# A helical minibinder against a Pseudomonadota polyketide cyclase/dehydrase

The binder covered a largely hydrophobic surface of a polyketide cyclase/dehydrase from Pseudomonadota, where proline-containing loops meet lysine-bearing strands and a helix rich in tryptophan and leucine.

Target sequence: MWIKTTSLIVNGLSADKVWKVWTDVNQWHTWQDDIEYAKLEGEFKAETVLKFKPIGGPKINIDLIEVKENSMFTDLTKFPLARMYDSHELVEHGNQLEIRSTLKIEGPLSWLWKKLVAENVASGMDKQLARLVERSQNV

Starting binder, 78 residues: DEDDDDDDVDISRMSLADLAEYLRDMLEALKKEARKAAEDSSDEDEGERRAFFLYAFEKAIKALEDLYEEVKRLLEAQ

Predicted starting complex, target first:
Amino acid sequence: MWIKTTSLIVNGLSADKVWKVWTDVNQWHTWQDDIEYAKLEGEFKAETVLKFKPIGGPKINIDLIEVKENSMFTDLTKFPLARMYDSHELVEHGNQLEIRSTLKIEGPLSWLWKKLVAENVASGMDKQLARLVERSQNV
Amino acid sequence: DEDDDDDDVDISRMSLADLAEYLRDMLEALKKEARKAAEDSSDEDEGERRAFFLYAFEKAIKALEDLYEEVKRLLEAQ
Repeated sequence: MWIKTTSLIVNGLSADKVWKVWTDVNQWHTWQDDIEYAKLEGEFKAETVLKFKPIGGPKINIDLIEVKENSMFTDLTKFPLARMYDSHELVEHGNQLEIRSTLKIEGPLSWLWKKLVAENVASGMDKQLARLVERSQNV
Repeated sequence: DEDDDDDDVDISRMSLADLAEYLRDMLEALKKEARKAAEDSSDEDEGERRAFFLYAFEKAIKALEDLYEEVKRLLEAQ
């Protein structure tokens, strides 16, 4: 099992503003790098499937497995003999908002899929959170 | 003196012989799962999910086969 967590703390930004941006899957390509498209048909809730295509890669179906409005969501990407979990959290402490992304990969071939995929995803998480904040402050 | 290592499988700590056996077992498991995935009947939406899995299986199998052949070569050189 491999796990990587990145967080950012911002003042004066509410969880509901970040949530609106973070869960607008159809607009992910406008603020995240290396996304050709992402598409959600239906509601942003557990058991919904995200259709996702990275630039230069294959089309991927990603499962939403847990959603708590304005608080957290987790999606799951299935690889042969491995599972990658991407958790997204919003925690308010007074005027401060902690925005947390956690990437976890587990399974018999987690070491392989870590090298092939997860390390590259993790290397972009800091920038992704910064862009999320920037977008959320302009809505 | 403190050890922060996780309980994850770490192939870099295996002997060449143990690594070869591990890779053979993983290749067998991957090929079985790929055959099962290719045989499933589904509608077109599940067809896209299956296409990704078959692509991912092919990529994983290729990577493991390349590594396995290199490990075998190193063992034979001993």

Binder helix 1 lay against target P80, L81, P108, L109 and W111, while helix 2 ran from around target P58 past P80 to W111–W113. All structures and binding effects described here were computed, not measured. Each step altered the working design, the best binder so far.

## Helix 2 along the target's strands and loops

The first step was R49->K, at an arginine that touched target N61 and formed a salt bridge with target D63. Carrying it, the binder was predicted to be weaker than the starting design. No reliable binding arrangement emerged, suggesting that positive charge alone could not replace arginine's reach and broad guanidinium group.

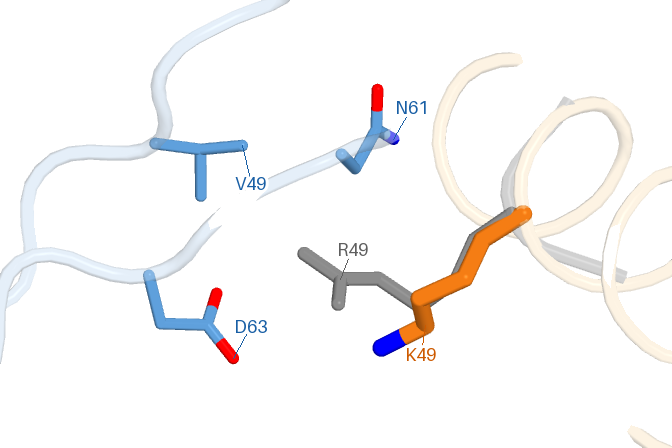
R49->K overlaid on the earlier pose, with the old side chain gray, the new one orange, and target V49, N61 and D63 blue. Here and below, any dashes link polar atoms that lie close in one sampled model; the text goes by what most predictions agree on, which may be fewer bonds.

Y55->F/A56->T changed a tyrosine resting on target P58 and an alanine against target P80 and W113. The prediction placed the pair far above the starting design, and it was carried forward. Both residues kept their partners, although salt bridges to target K51 and D63 and a contact with target K78 disappeared. Phenylalanine may have spared a hydroxyl from burial, or threonine filled space better; neither was tested alone.

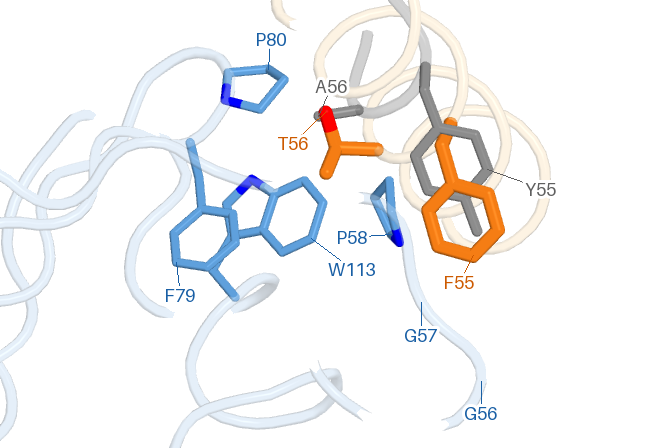
Y55->F/A56->T beside target P58, P80 and W113.

## The target's tryptophan helix

A60->Q/L64->V replaced the binder's contacts with target W113 and W111, respectively. Built from the working design, this variant was modelled as a far weaker binder. It could not be placed with confidence; glutamine may have crowded a nonpolar site, or valine fallen short of the tryptophan.

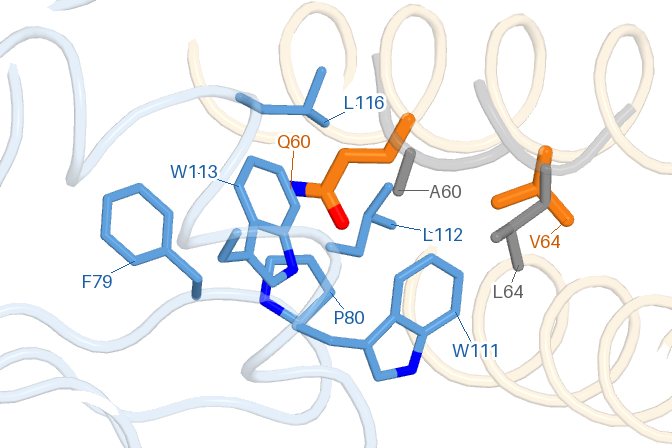
A60->Q/L64->V overlaid on the earlier pose near target W111, L112 and W113.

D4->E/L64->R altered a loop aspartate with no stable partner and the same leucine on target W111. With these substitutions, the binder was expected to be much weaker. Its position became uncertain, plausibly because arginine brought a charge onto hydrophobic surface.

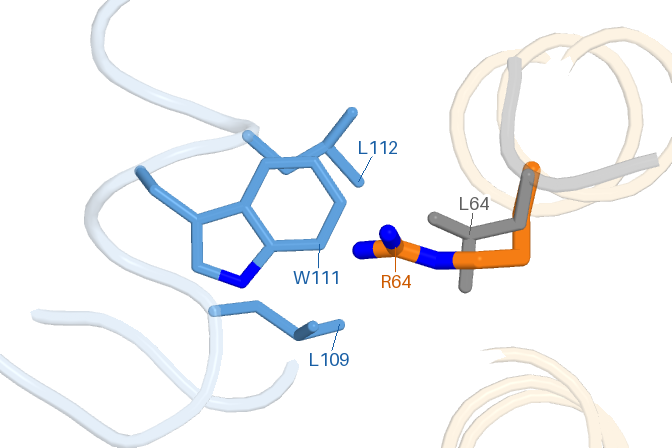
L64->R overlaid on the earlier pose near target L109, W111 and L112.

D6->E/Y22->K changed another unengaged aspartate and a tyrosine that lay against target W111, hydrogen-bonding to it and to the target P108 backbone. Modelling put the pair far below the working design. No dependable complex was found, perhaps because lysine could not reproduce the combination of ring and hydroxyl.

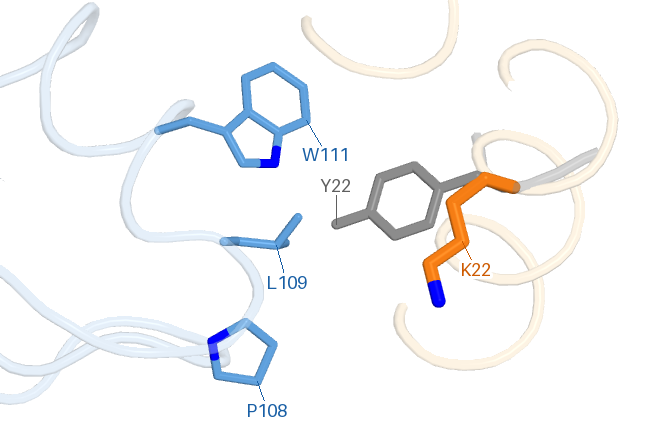
Y22->K overlaid on the earlier pose near target P108, L109 and W111.

## The edges of the interface

E48->D shortened a glutamate that touched target K59 and formed a salt bridge with it. The resulting variant was computed to be the stronger binder and became the working design. Aspartate made the same contacts, so these did not explain the gain, though a shorter side chain may lose less freedom on binding.

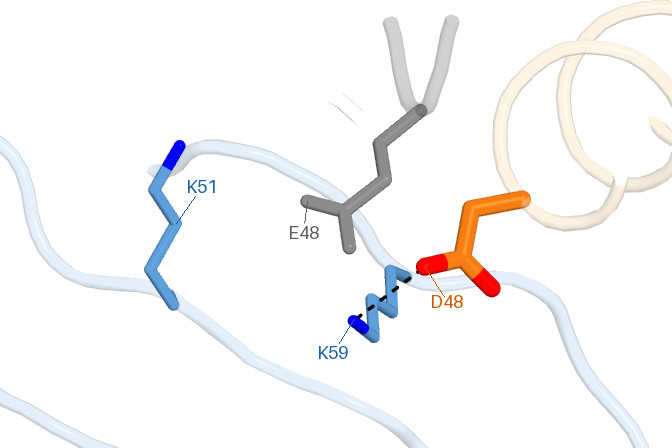
E48->D beside target K51 and K59.

D6->M replaced a loop residue with no lasting target contact. Carrying it, the binder was predicted to be weaker. Methionine reached target P108 while binder M26 lost that contact, so the flexible loop may have competed with helix 1.

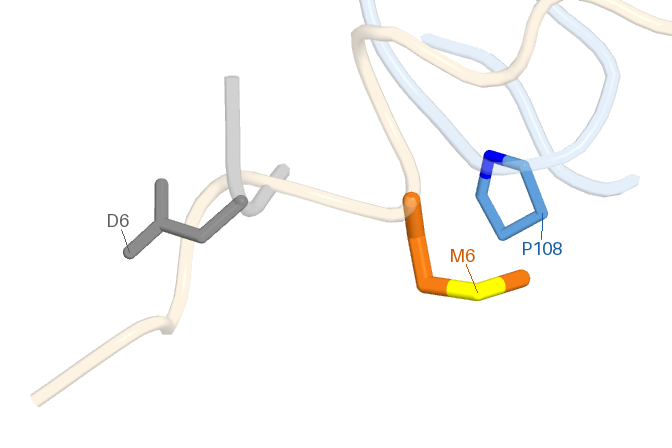
D6->M near target P108, with the old binder overlaid on the new pose.

## The central patch and the neighbouring strand

Y22->G/A60->I removed the tyrosine bonded to target P108 and W111 and enlarged the alanine on target W113. The calculation ranked the pair far below the working design. No convincing placement remained, which could reflect lost tyrosine contacts, a helix loosened by glycine, or crowding by isoleucine.

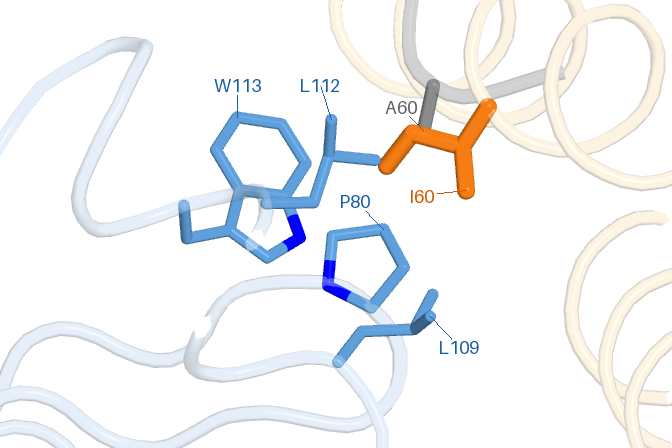
A60->I among target P80, L109, L112 and W113.

M26->L/A60->L changed the methionine on target P108 and L109 and, again, the alanine on target W113. This variant was modelled as much the weaker binder. Its pose was unresolved, consistent with limited room at binder position 60, although losing methionine may also have mattered.

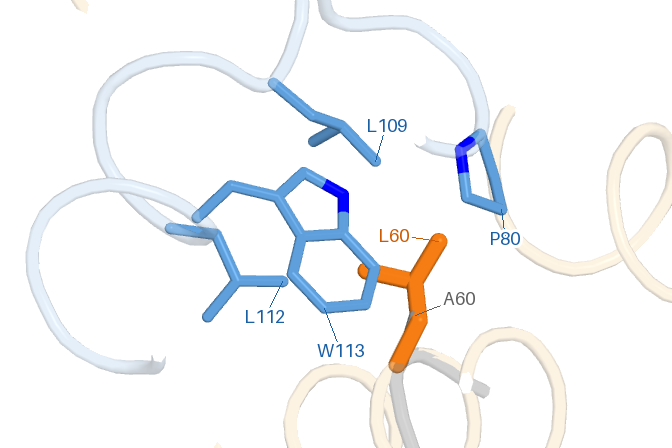
A60->L among target P80, L109, L112 and W113.

E44->L/F52->E replaced a loop glutamate paired with target K51 and a phenylalanine against target I60. With both, the binder was expected to be far weaker. Binder L44 found no steady partner, E52 shifted to target K59, and helix 1 lost contacts with target P108 and L81. Giving up both a salt bridge and hydrophobic packing probably contributed.

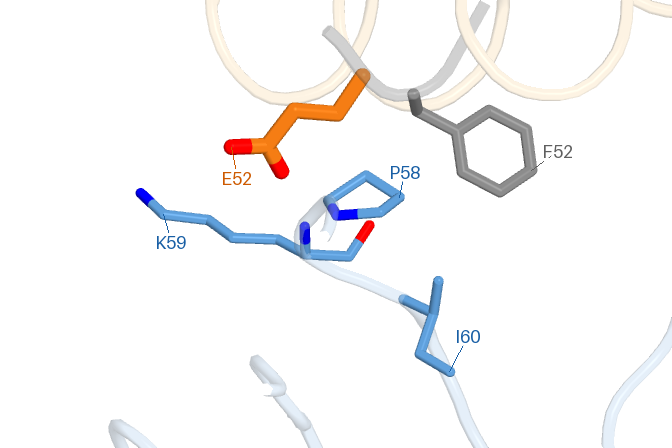
F52->E beside target P58, K59 and I60.

M26->Y/T56->H put rings in place of the methionine on target P108 and L109 and the threonine on target P80 and W113. The prediction placed the pair far below the working design. The binder had no well-defined position, suggesting that one or both rings fitted poorly.

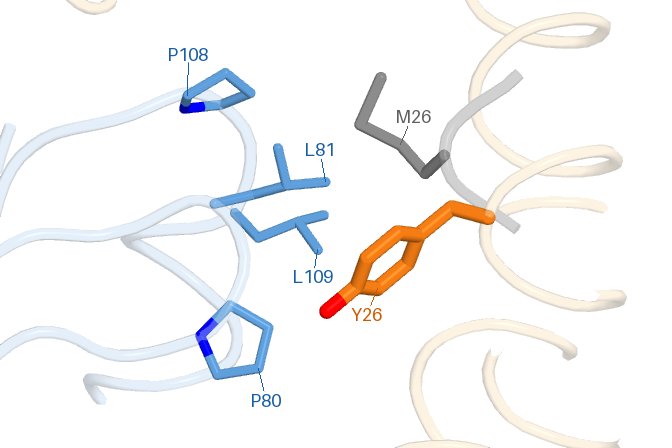
M26->Y among target P80, L81, P108 and L109.

L30->I/K59->V altered a leucine touching target P80, L81 and L109 and the binder's own K59, which lay against target L116. The variant was computed to be the weaker binder. Isoleucine retained only target P80, valine moved to target W113, and binder A29 left target L81. Contacts regained with target D63 and F79 apparently did not offset the poorer packing.

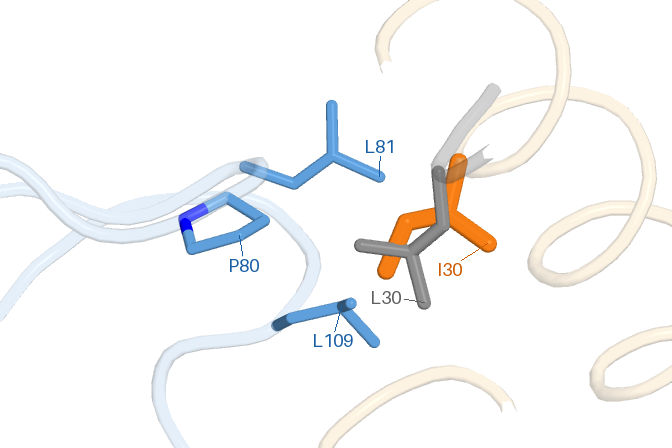
L30->I beside target P80, L81 and L109.

A51->L/F52->Y changed an alanine that only grazed target P58 and the phenylalanine on target I60. Carrying both, the binder was predicted to be stronger, and it became the working design. Leucine settled against target P58 and tyrosine kept target I60, while binder F55 reached target G57 and binder E33 hydrogen-bonded to the target L81 backbone. Fuller coverage of the loops was a plausible cause, though neither substitution was isolated.

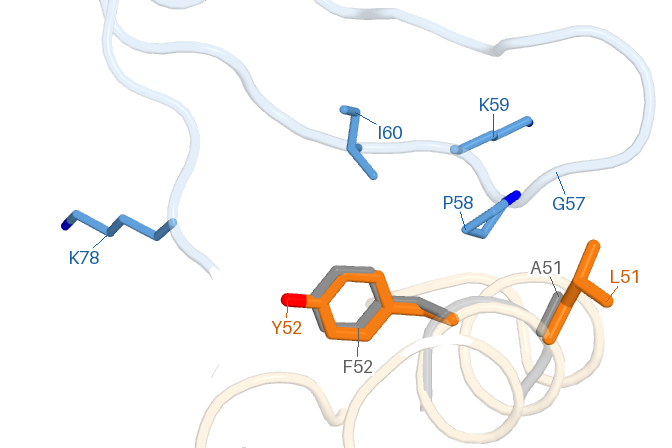
A51->L/F52->Y beside target G57, P58 and I60.

F57->H/A60->G replaced the phenylalanine on target P80 and the alanine on target W113. Modelling put the pair far below the working design. No trustworthy pose resulted. Histidine is more polar, and glycine removes a methyl group and destabilizes helices, so either could have been responsible.

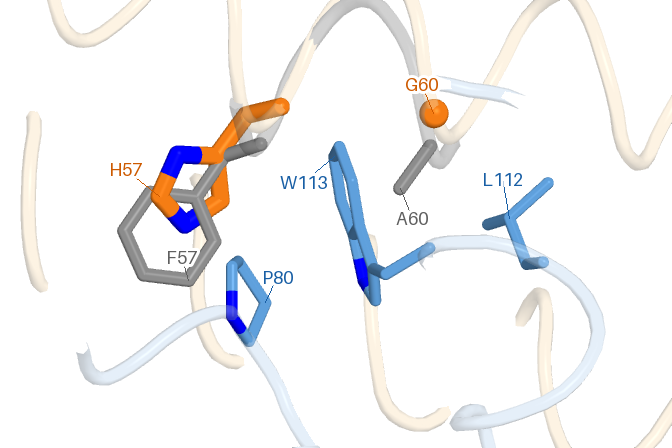
F57->H/A60->G beside target P80, L112 and W113.

## The binder's N-terminal loop and helix 2

D6->M/F57->A changed the unengaged loop aspartate and the ring on target P80. This variant was modelled as a far weaker binder. Methionine spread over target L81–R83, G107 and P108, while alanine scarcely reached target P80. Helix 2 gained contacts with target K78, P80 and W113, but helix 1 lost target L81 and binder D48 lost its packing against target K59. The drop exceeded that for D6->M alone in an earlier design, pointing to a cost for removing the ring.

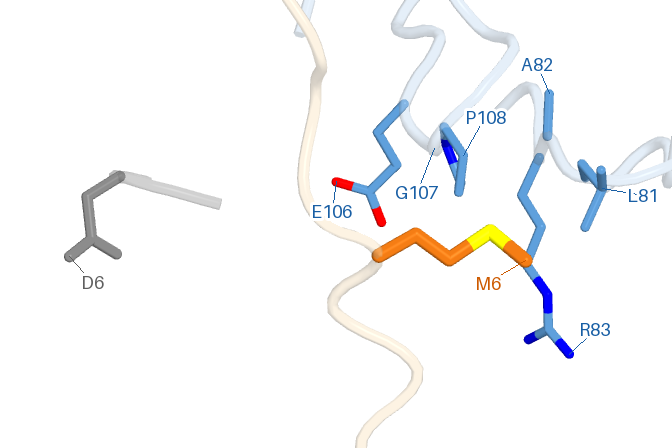
D6->M near target L81, R83 and P108, with the old binder overlaid on the new pose.

I11->D/Y52->V replaced a loop isoleucine on target W111 and the tyrosine on target I60. With these, the binder was expected to be much weaker. Its placement was uncertain; aspartate may have been unwelcome beside tryptophan, or valine too short to reach the strand.

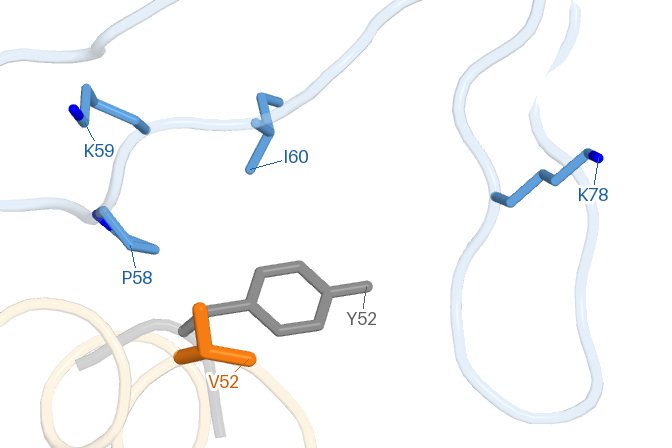
Y52->V beside target P58, K59, I60 and K78.

R49->E reversed the charge of an arginine that by then had no persistent target contact. The calculation ranked it far below the working design. Glutamate only brushed target N61, and the binder lost contacts with target L81 and P58 while gaining others with target K78, W111 and W113. Repulsion from nearby target D63 may have shifted the binder.

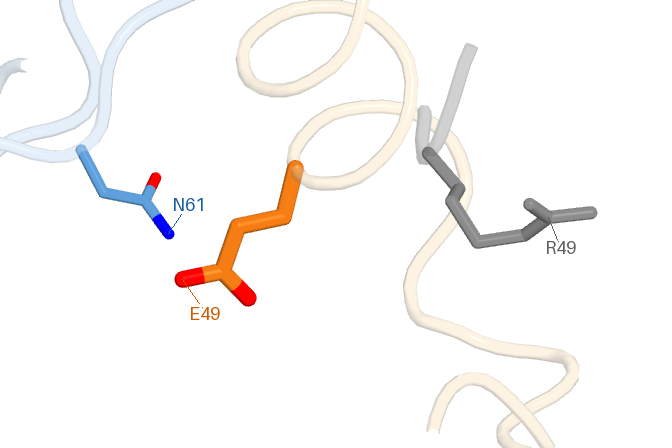
R49->E near target N61, with the old binder overlaid on the new pose.

## The whole interface

The best design carried E48->D/A51->L/F52->Y/Y55->F/A56->T. It was predicted to bind far better than the start, with a confidently modelled interface.

Final sequence: DEDDDDDDVDISRMSLADLAEYLRDMLEALKKEARKAAEDSSDEDEGDRRLYFLFTFEKAIKALEDLYEEVKRLLEAQ

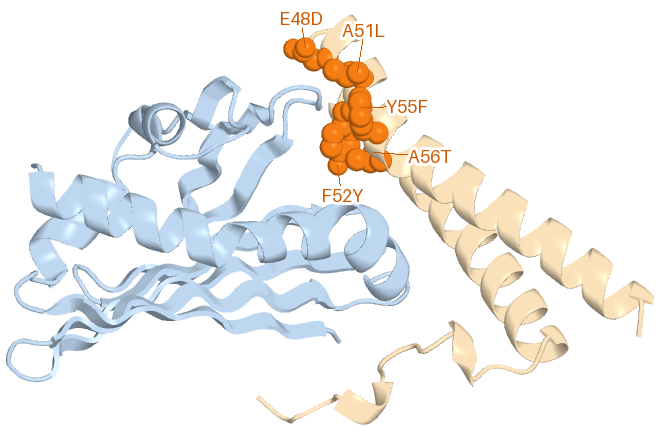
The final complex, with the target pale blue, the binder pale orange and side chains that differ from the start as orange spheres.

The predictions favored a closely fitted, mostly nonpolar centre: binder M26, L30 and F57 over target P80, L81, P108 and L109, compact T56 on target P80, and small A60 against target W113. Around target W111, they favored hydrophobic binder I11 and L64 and the hydrogen-bonding ring of Y22. Along target G57–I60, they favored leucine at binder position 51, aromatic rings at 52 and 55, and aspartate at 48 facing target K59, with arginine retained at 49.

They disfavored charges on the hydrophobic patches, larger residues or glycine at binder position 60, rings at 26 and 56, loss of the aromatics at 22, 52 or 57, and methionine at 6. Only the preferences at positions 6, 48 and 49 rested on single substitutions; the rest were inferred from pairs and were less certain.